A nanobody against a YgiT family zinc finger protein

A lone tryptophan sits on a helix in the binding site of this target, a putative zinc finger/helix-turn-helix YgiT family protein from Burkholderiales. Around it lie hydrophobic side chains, exposed strand edges and cysteine-bearing loops. All structures and binding effects described here were inferred by computation, not observed in experiments.

Target sequence: MKCPVCGATELVRDTRNIPFSYKGRTTIVSDVTGEFCDACGESLLAPDDAARWMKEIHDFKRGVDATLARAGNRPTK

Starting nanobody: DVQLQESGGGLVQAGGSLRLSCAASGSIDIFLGQGWWRQAPGKEREFVARILSSGSTKLADSVKGRFTISIDSAENTLALQMNRLKPEDTAVYYCFASLIRPYWGQGTQVTVSS

Structure prediction before any mutation:
């Protein structure tokens, strides 16, 4: 099936490690199965993989926000 | 059930700037990719810009150097900063985002007068 976002190429069904960046910090969510567009970089996840993706990035964001809040309150010099 | 809503469109003179925003019904960070397409009357829709969950960006050649795509985590919005606008940028601009499927907004009109 053609990429529904860009239309340039067919989606590739694959399992990949997908990076997520938030406020300058990066994590990688492992073993994400979905349909991938190698032209534009879009991905569509199967429902179970989407649920895991959402949980993992939520947990990562909470950790980053907690870290930055603590750093922002620290006196410097 | 994801819903996307654009804002920030309007009428502007050539050489001017506009900033479009796209808000999601949930956290905008859940999307693996998100961005903007545009469609002028009687033309095919045209890719404008996208940003991936990695932070990687891509812009169409026709807008490189003029448009910037970003995620505003504090406002929970996807933004498109459009500078040095030209009459040929006149179109309806649609935000999109992807997770289980692609989701599209209803569009916001941008009109650039010569």
């Amino acid at each position: 099936m053609k990429c529904p976002v860009c239309g340039a190429t067919e989606l590739v069904r694959d399992t990949r490690n997908i990076p997520f960046s938030y406020k300058g910090r990066t994590t990688i969510v492992s073993d994400v199965t979905g349909e991938f567009c190698d032209a534009c970089g879009e991905s569509l996840l199967a429902p179970d993989d989407a649920a895991r993706w959402m949980k993992e990035i939520h947990d990562f964001k909470r950790g980053v926000d907690a870290t930055l809040a603590r750093a922002g309150n620290r006196p410097t010099k | 059930d994801v819903q996307l809503q654009e804002s920030g469109g309007g009428l502007v003179q050539a050489g001017g700037s506009l900033r479009l925003s796209c808000a999601a019904s949930g956290s905008i960070d859940i999307f693996l990719g998100q961005g903007w397409w545009r469609q002028a009357p009687g033309k095919e829709r045209e890719f404008v810009a996208r940003i991936l969950s990695s932070g990687s960006t891509k812009l169409a050649d026709s807008v490189k150097g003029r448009f910037t795509i970003s995620i505003d985590s504090a406002e929970n919005t996807l933004a498109l900063q459009m500078n040095r606008l030209k009459p040929e940028d006149t179109a309806v601009y649609y935000c999109f985002a992807s997770l289980i499927r692609p989701y599209w907004g209803q569009g916001t009109q941008v009109t650039v007068s010569s």

Residues are numbered sequentially along each chain, not by an antibody scheme. In the starting model, the binder's CDR1 lay against the target helix carrying that tryptophan, W53. CDR2 paired with the target strand at P19 and S21, CDR3 ran along the target strand from E42 to L45, and framework residue W37 covered target V5 and C6. Each step made one replacement in the working design, meaning the best binder up to that point.

Step 1 was L99I in CDR3, where the leucine shared a backbone hydrogen bond with target L45 and rested on target A50. The modelled interaction got much weaker, and the replacement was dropped. The variant could not be placed reliably on the target, so there were no contacts to explain why so small a change was costly in this sequence.

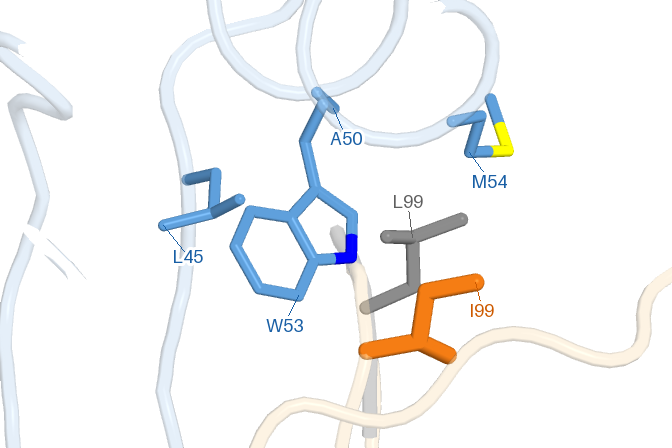
L99I with target L45, A50, W53 and M54, showing the old side chain in gray, the new one in orange and the target's residues in blue. Dashes in these pictures mark polar contacts in a single prediction; only those that persist from model to model count as bonds in the text.

Step 2 made S56D in CDR2, at a serine with no lasting contact with the target. Predicted binding stayed about level, and the serine was retained. The aspartate found no partner either, which suggested that the position lay outside the interface.

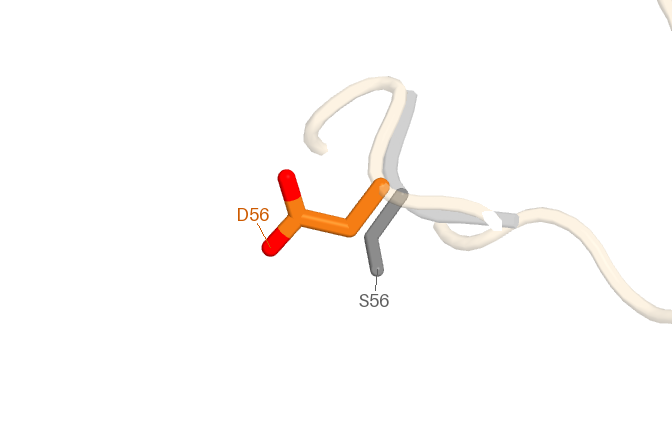
S56D, with no target residue near enough to be drawn.

Step 3, R101I, replaced a CDR3 arginine that only grazed target L44. It underperformed badly in silico and was discarded. The isoleucine also just grazed L44, but CDR1 shifted: binder D29 lost its packing on target F20 and K61 and its salt bridge to K61, while binder I28 picked up target M54 and binder I30 picked up target W53 and H58. The cost may therefore have been indirect, as the contacts at position 101 did not account for it.

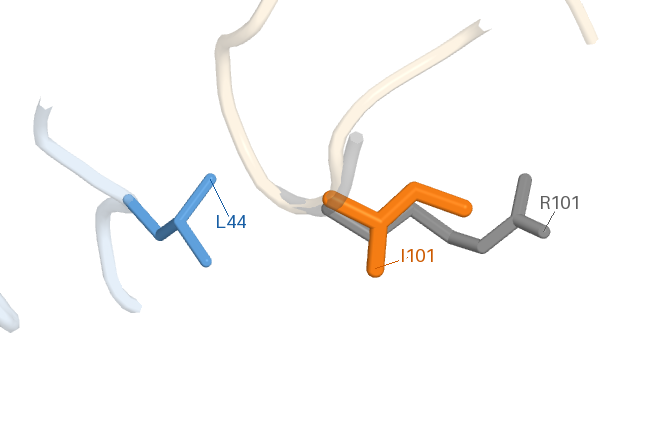
R101I beside target L44.

Step 4 introduced G33R in CDR1, where the glycine lay at the edge of contact with target E42. This was predicted to weaken binding and was not kept. The arginine packed against E42 and formed a salt bridge with it. Binder D29, however, again lost target F20 and K61, now hydrogen bonding to target H58, and binder I28 and I30 gained contacts on the helix. Fitting in the long side chain may have displaced the loop, buying one salt bridge at the price of another.

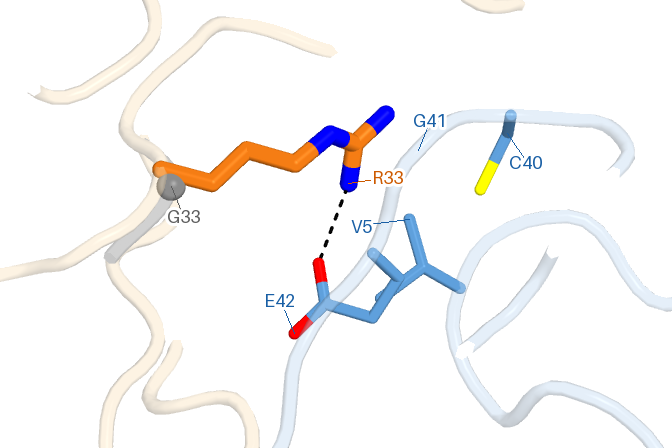
G33R with target V5, C40, G41 and E42.

In step 5, S98F changed a CDR3 serine that hydrogen bonded to target E42. The modelled interaction became far weaker, so the serine stayed. No dependable binding arrangement emerged. Phenylalanine has no hydroxyl to offer a carboxylate, and its ring was probably too large for a spot so close to the target strand.

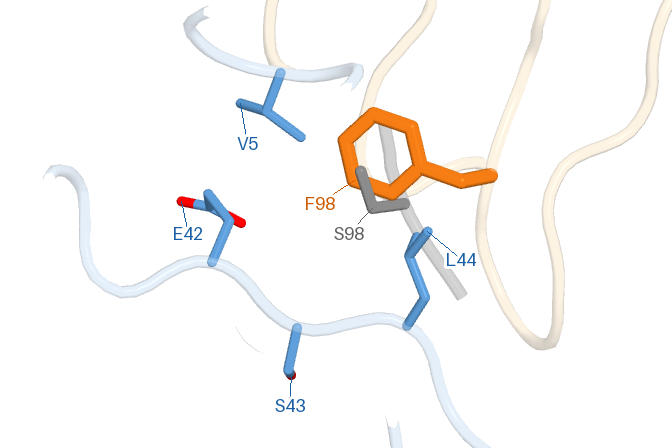
S98F with target V5, E42, S43 and L44.

Step 6 tried L99F, at the leucine that touched target A50 and bonded through its backbone to target L45. The variant outperformed the starting nanobody in silico and became the working design. The phenylalanine preserved the backbone bond and packed against target L45, A50 and M54. Binder I100 also reached target L45, while binder L32 lost target I18. Fuller coverage of the hydrophobic patch between strand and helix plausibly helped in this setting.

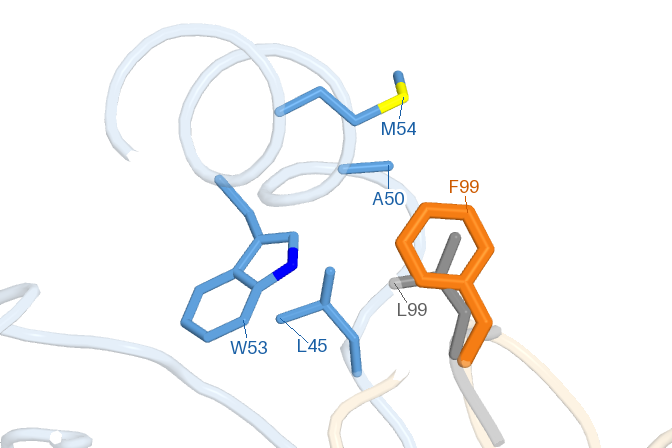
L99F with target L45, A50, W53 and M54.

Step 7 made R101M in the design now carrying F99, where the arginine still only brushed target L44. The replacement was predicted to weaken binding greatly and was set aside. The model gave no trustworthy placement for the variant, and the arginine's marginal contact did not explain so large a loss.

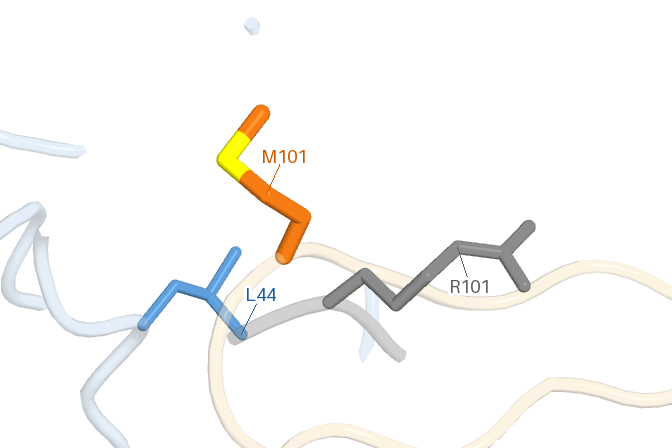
R101M beside target L44.

Step 8 was S53Y in CDR2. This serine hydrogen bonded to the backbone of target P19, paired its own backbone with that of target S21, and sat against target F20 and W53. The tyrosine variant underperformed by a wide margin in silico and went no further. It had no well-defined bound position. Most likely a ring could not fit where the small serine had tucked in between strand and tryptophan.

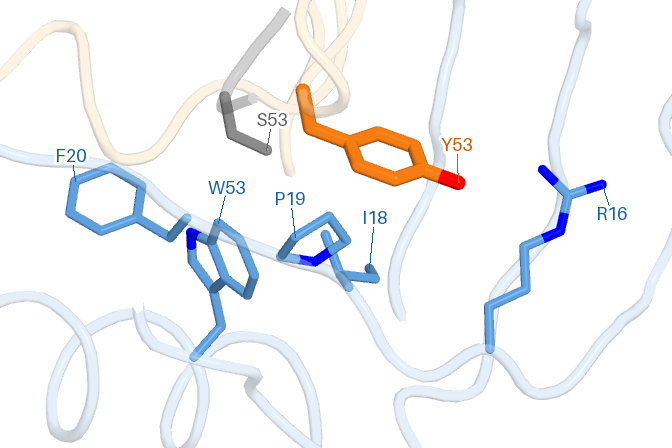
S53Y with target R16, I18, P19, F20 and W53.

Step 9, G33N, returned to the CDR1 glycine that scarcely reached target E42. The modelled interaction got stronger, and the working design became G33N+L99F. The asparagine packed against E42 and hydrogen bonded to it. Binder F99 gained contact with target W53 and framework W104 with target V5, while binder L52 lost a contact with E42. Unlike arginine, asparagine left the salt bridge from binder D29 intact, so a compact polar group seemed able to engage the glutamate without upsetting the loop.

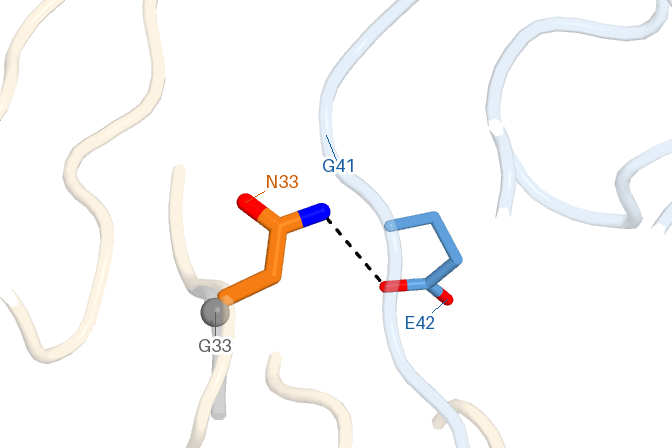
G33N with target G41 and E42.

Step 10 made S54M in CDR2, where the serine lay on target P19 and hydrogen bonded through its backbone to target S21. Predicted binding hardly moved, and the replacement was not adopted. Methionine kept both contacts, while binder L32 regained target I18 and binder I100 lost target L45. A bond made by the backbone probably depended little on the side chain.

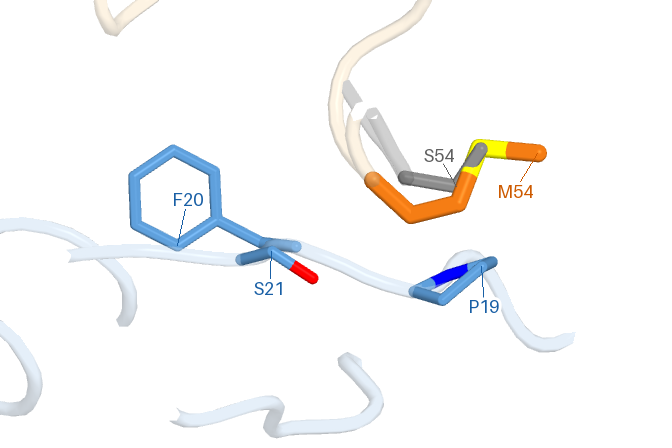
S54M with target P19, F20 and S21.

In step 11, I100L altered a CDR3 isoleucine that rested on target L45. The two designs performed alike in silico, and isoleucine remained. The leucine only skimmed target L44 through P47 and A50, so close packing at this position appeared to contribute little.

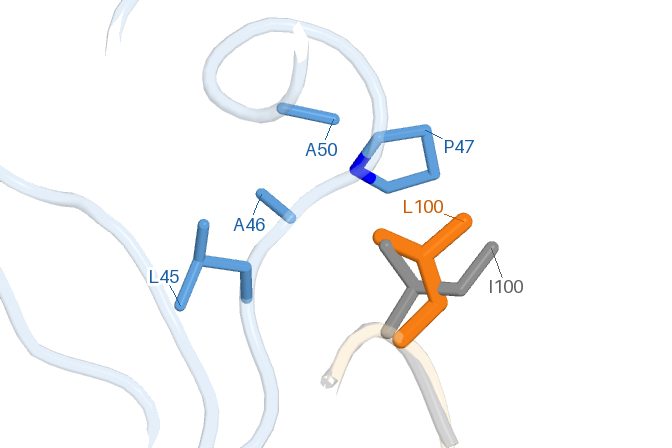
I100L with target L45, A46, P47 and A50.

Step 12 tried S53G, at the serine that bonded to the backbones of target P19 and S21 and touched target W53. The modelled interaction got weaker, and the serine was kept. Glycine held on to the backbone pairing with S21 but lost the other contacts. Taken with the tyrosine result, this suggested a niche suited to a small side chain bearing a hydroxyl.

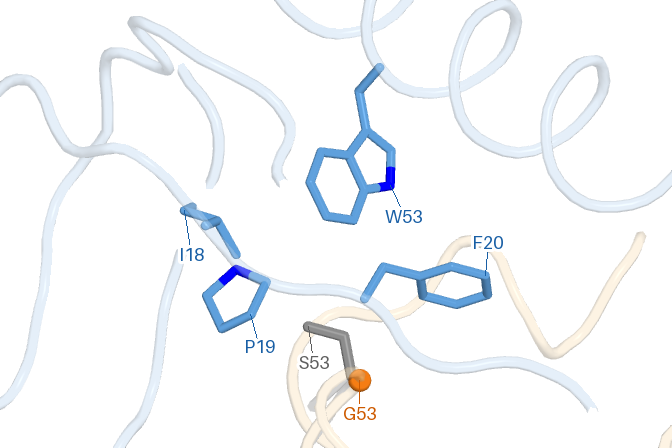
S53G with target I18, P19, F20 and W53.

Step 13 was R101L, with the arginine still at the fringe of target L44. It left predicted binding essentially unchanged and was not carried forward. Leucine touched L44 just as lightly. A positive charge was evidently not required in this design, but the contacts did not show why leucine was tolerated when isoleucine and methionine were not. Those two had been tried before binder N33 was present, so the surrounding sequence may have mattered.

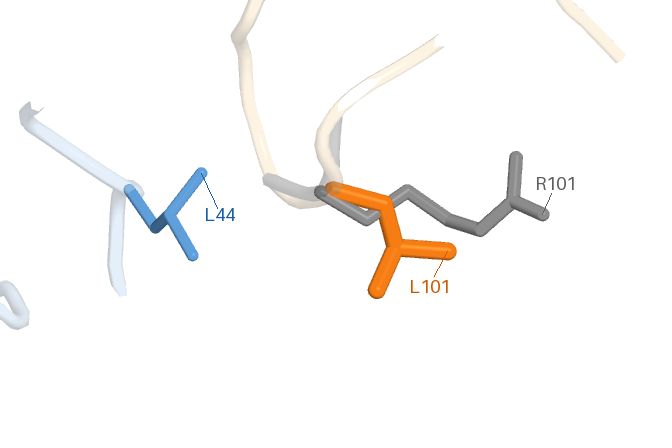
R101L beside target L44.

Step 14, S54N, revisited the serine lying on target P19 with its backbone bonded to target S21. The variant roughly matched the working design in silico and did not displace it. Asparagine made the same contacts, and binder L32 reached target I18. As with methionine, the side chain's identity seemed to matter little.

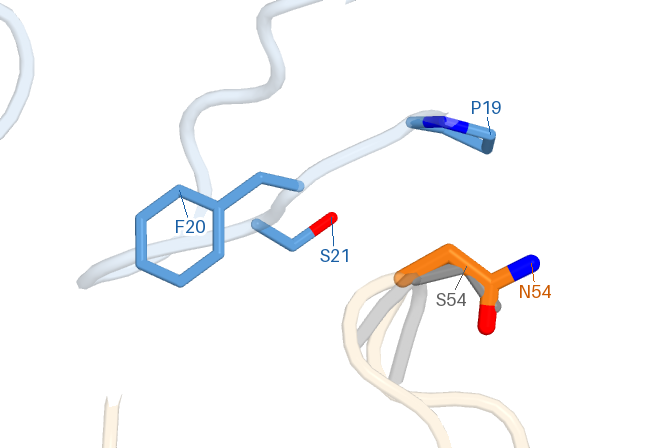
S54N with target P19, F20 and S21.

Step 15 made L52I in CDR2, where the leucine leaned on target G41. The modelled interaction was about as strong as before, and leucine stayed. Isoleucine made only faint contact with G41, implying that this packing was a minor part of the interface.

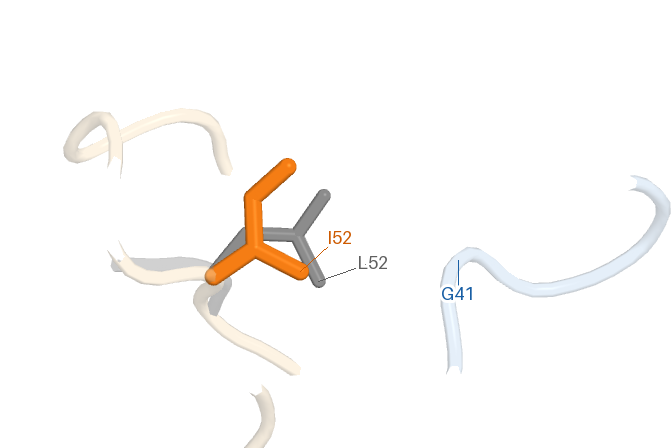
L52I beside target G41.

In step 16, L32V shortened a CDR1 leucine nestled against target S43, L45 and W53. No clear change in binding was predicted, so the working design stood. Valine reached the same residues, although binder I100 lost target L45. The smaller aliphatic group was apparently enough to cover this patch.

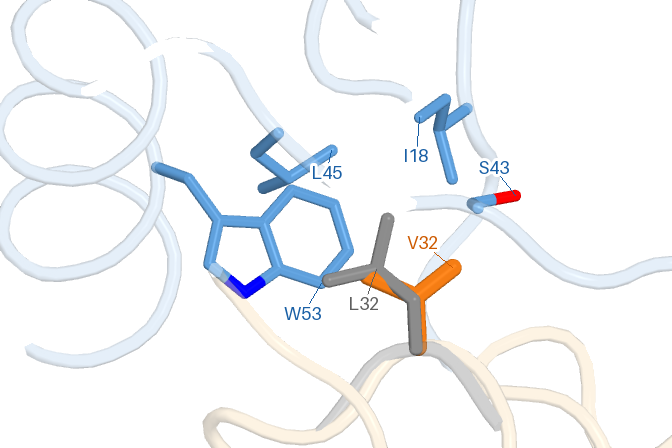
L32V with target I18, S43, L45 and W53.

Step 17 was F99I. The phenylalanine had a backbone bond to target L45 and lay against target L45, A50, W53 and M54. The replacement was predicted to strengthen binding and entered the working design. Isoleucine kept the backbone bond and the packing on A50 and M54. Binder I100 moved from target L45 to A50, binder L32 regained target I18, and binder P102 gained target V5, so the smaller residue may have let its neighbours settle better. This variant differed from that of step 1 only by G33N, which indicated that the value of isoleucine here depended on the asparagine in CDR1.

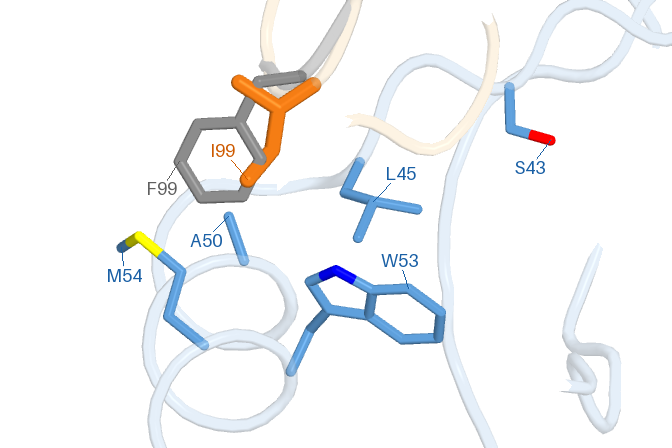
F99I with target S43, L45, A50, W53 and M54.

The best design overall was G33N+L99I relative to the starting nanobody, which it far outperformed in silico, and its interface was modelled with confidence.

Final nanobody: DVQLQESGGGLVQAGGSLRLSCAASGSIDIFLNQGWWRQAPGKEREFVARILSSGSTKLADSVKGRFTISIDSAENTLALQMNRLKPEDTAVYYCFASIIRPYWGQGTQVTVSS

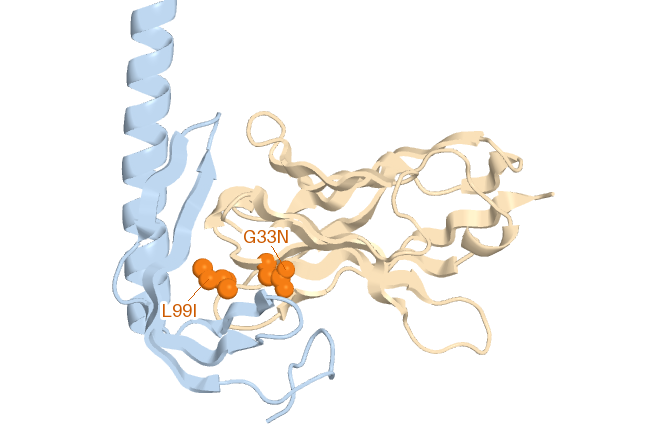
The whole final complex, with the target in pale blue, the binder in pale orange and the side chains changed by G33N+L99I as orange spheres.

The predictions favored a binder that paired with the target's strand edges, through the backbone of binder positions 53 and 54 at target P19 and S21, and of position 99 at target L45. They favored compact hydrogen-bonding side chains close to those strands: serine at binder 53, and asparagine at 33 with serine at 98 to engage target E42. Hydrophobic residues at binder 30, 32 and 99 covered the surface around target W53, with isoleucine favored at 99 only alongside N33. Binder W37, F96, P102 and W104 surrounded target V5, and binder D29 formed a salt bridge with target K61, though none of these was itself replaced.

Binder positions 32, 52, 54, 56 and 100 accepted the replacements tried without predicted gain. The predictions disfavored aromatic rings at binder 53 and 98, glycine at 53, arginine at 33, and changes that drew D29 away from target K61. They also argued for caution at binder 101, where a residue that hardly met the target could still be very costly to replace.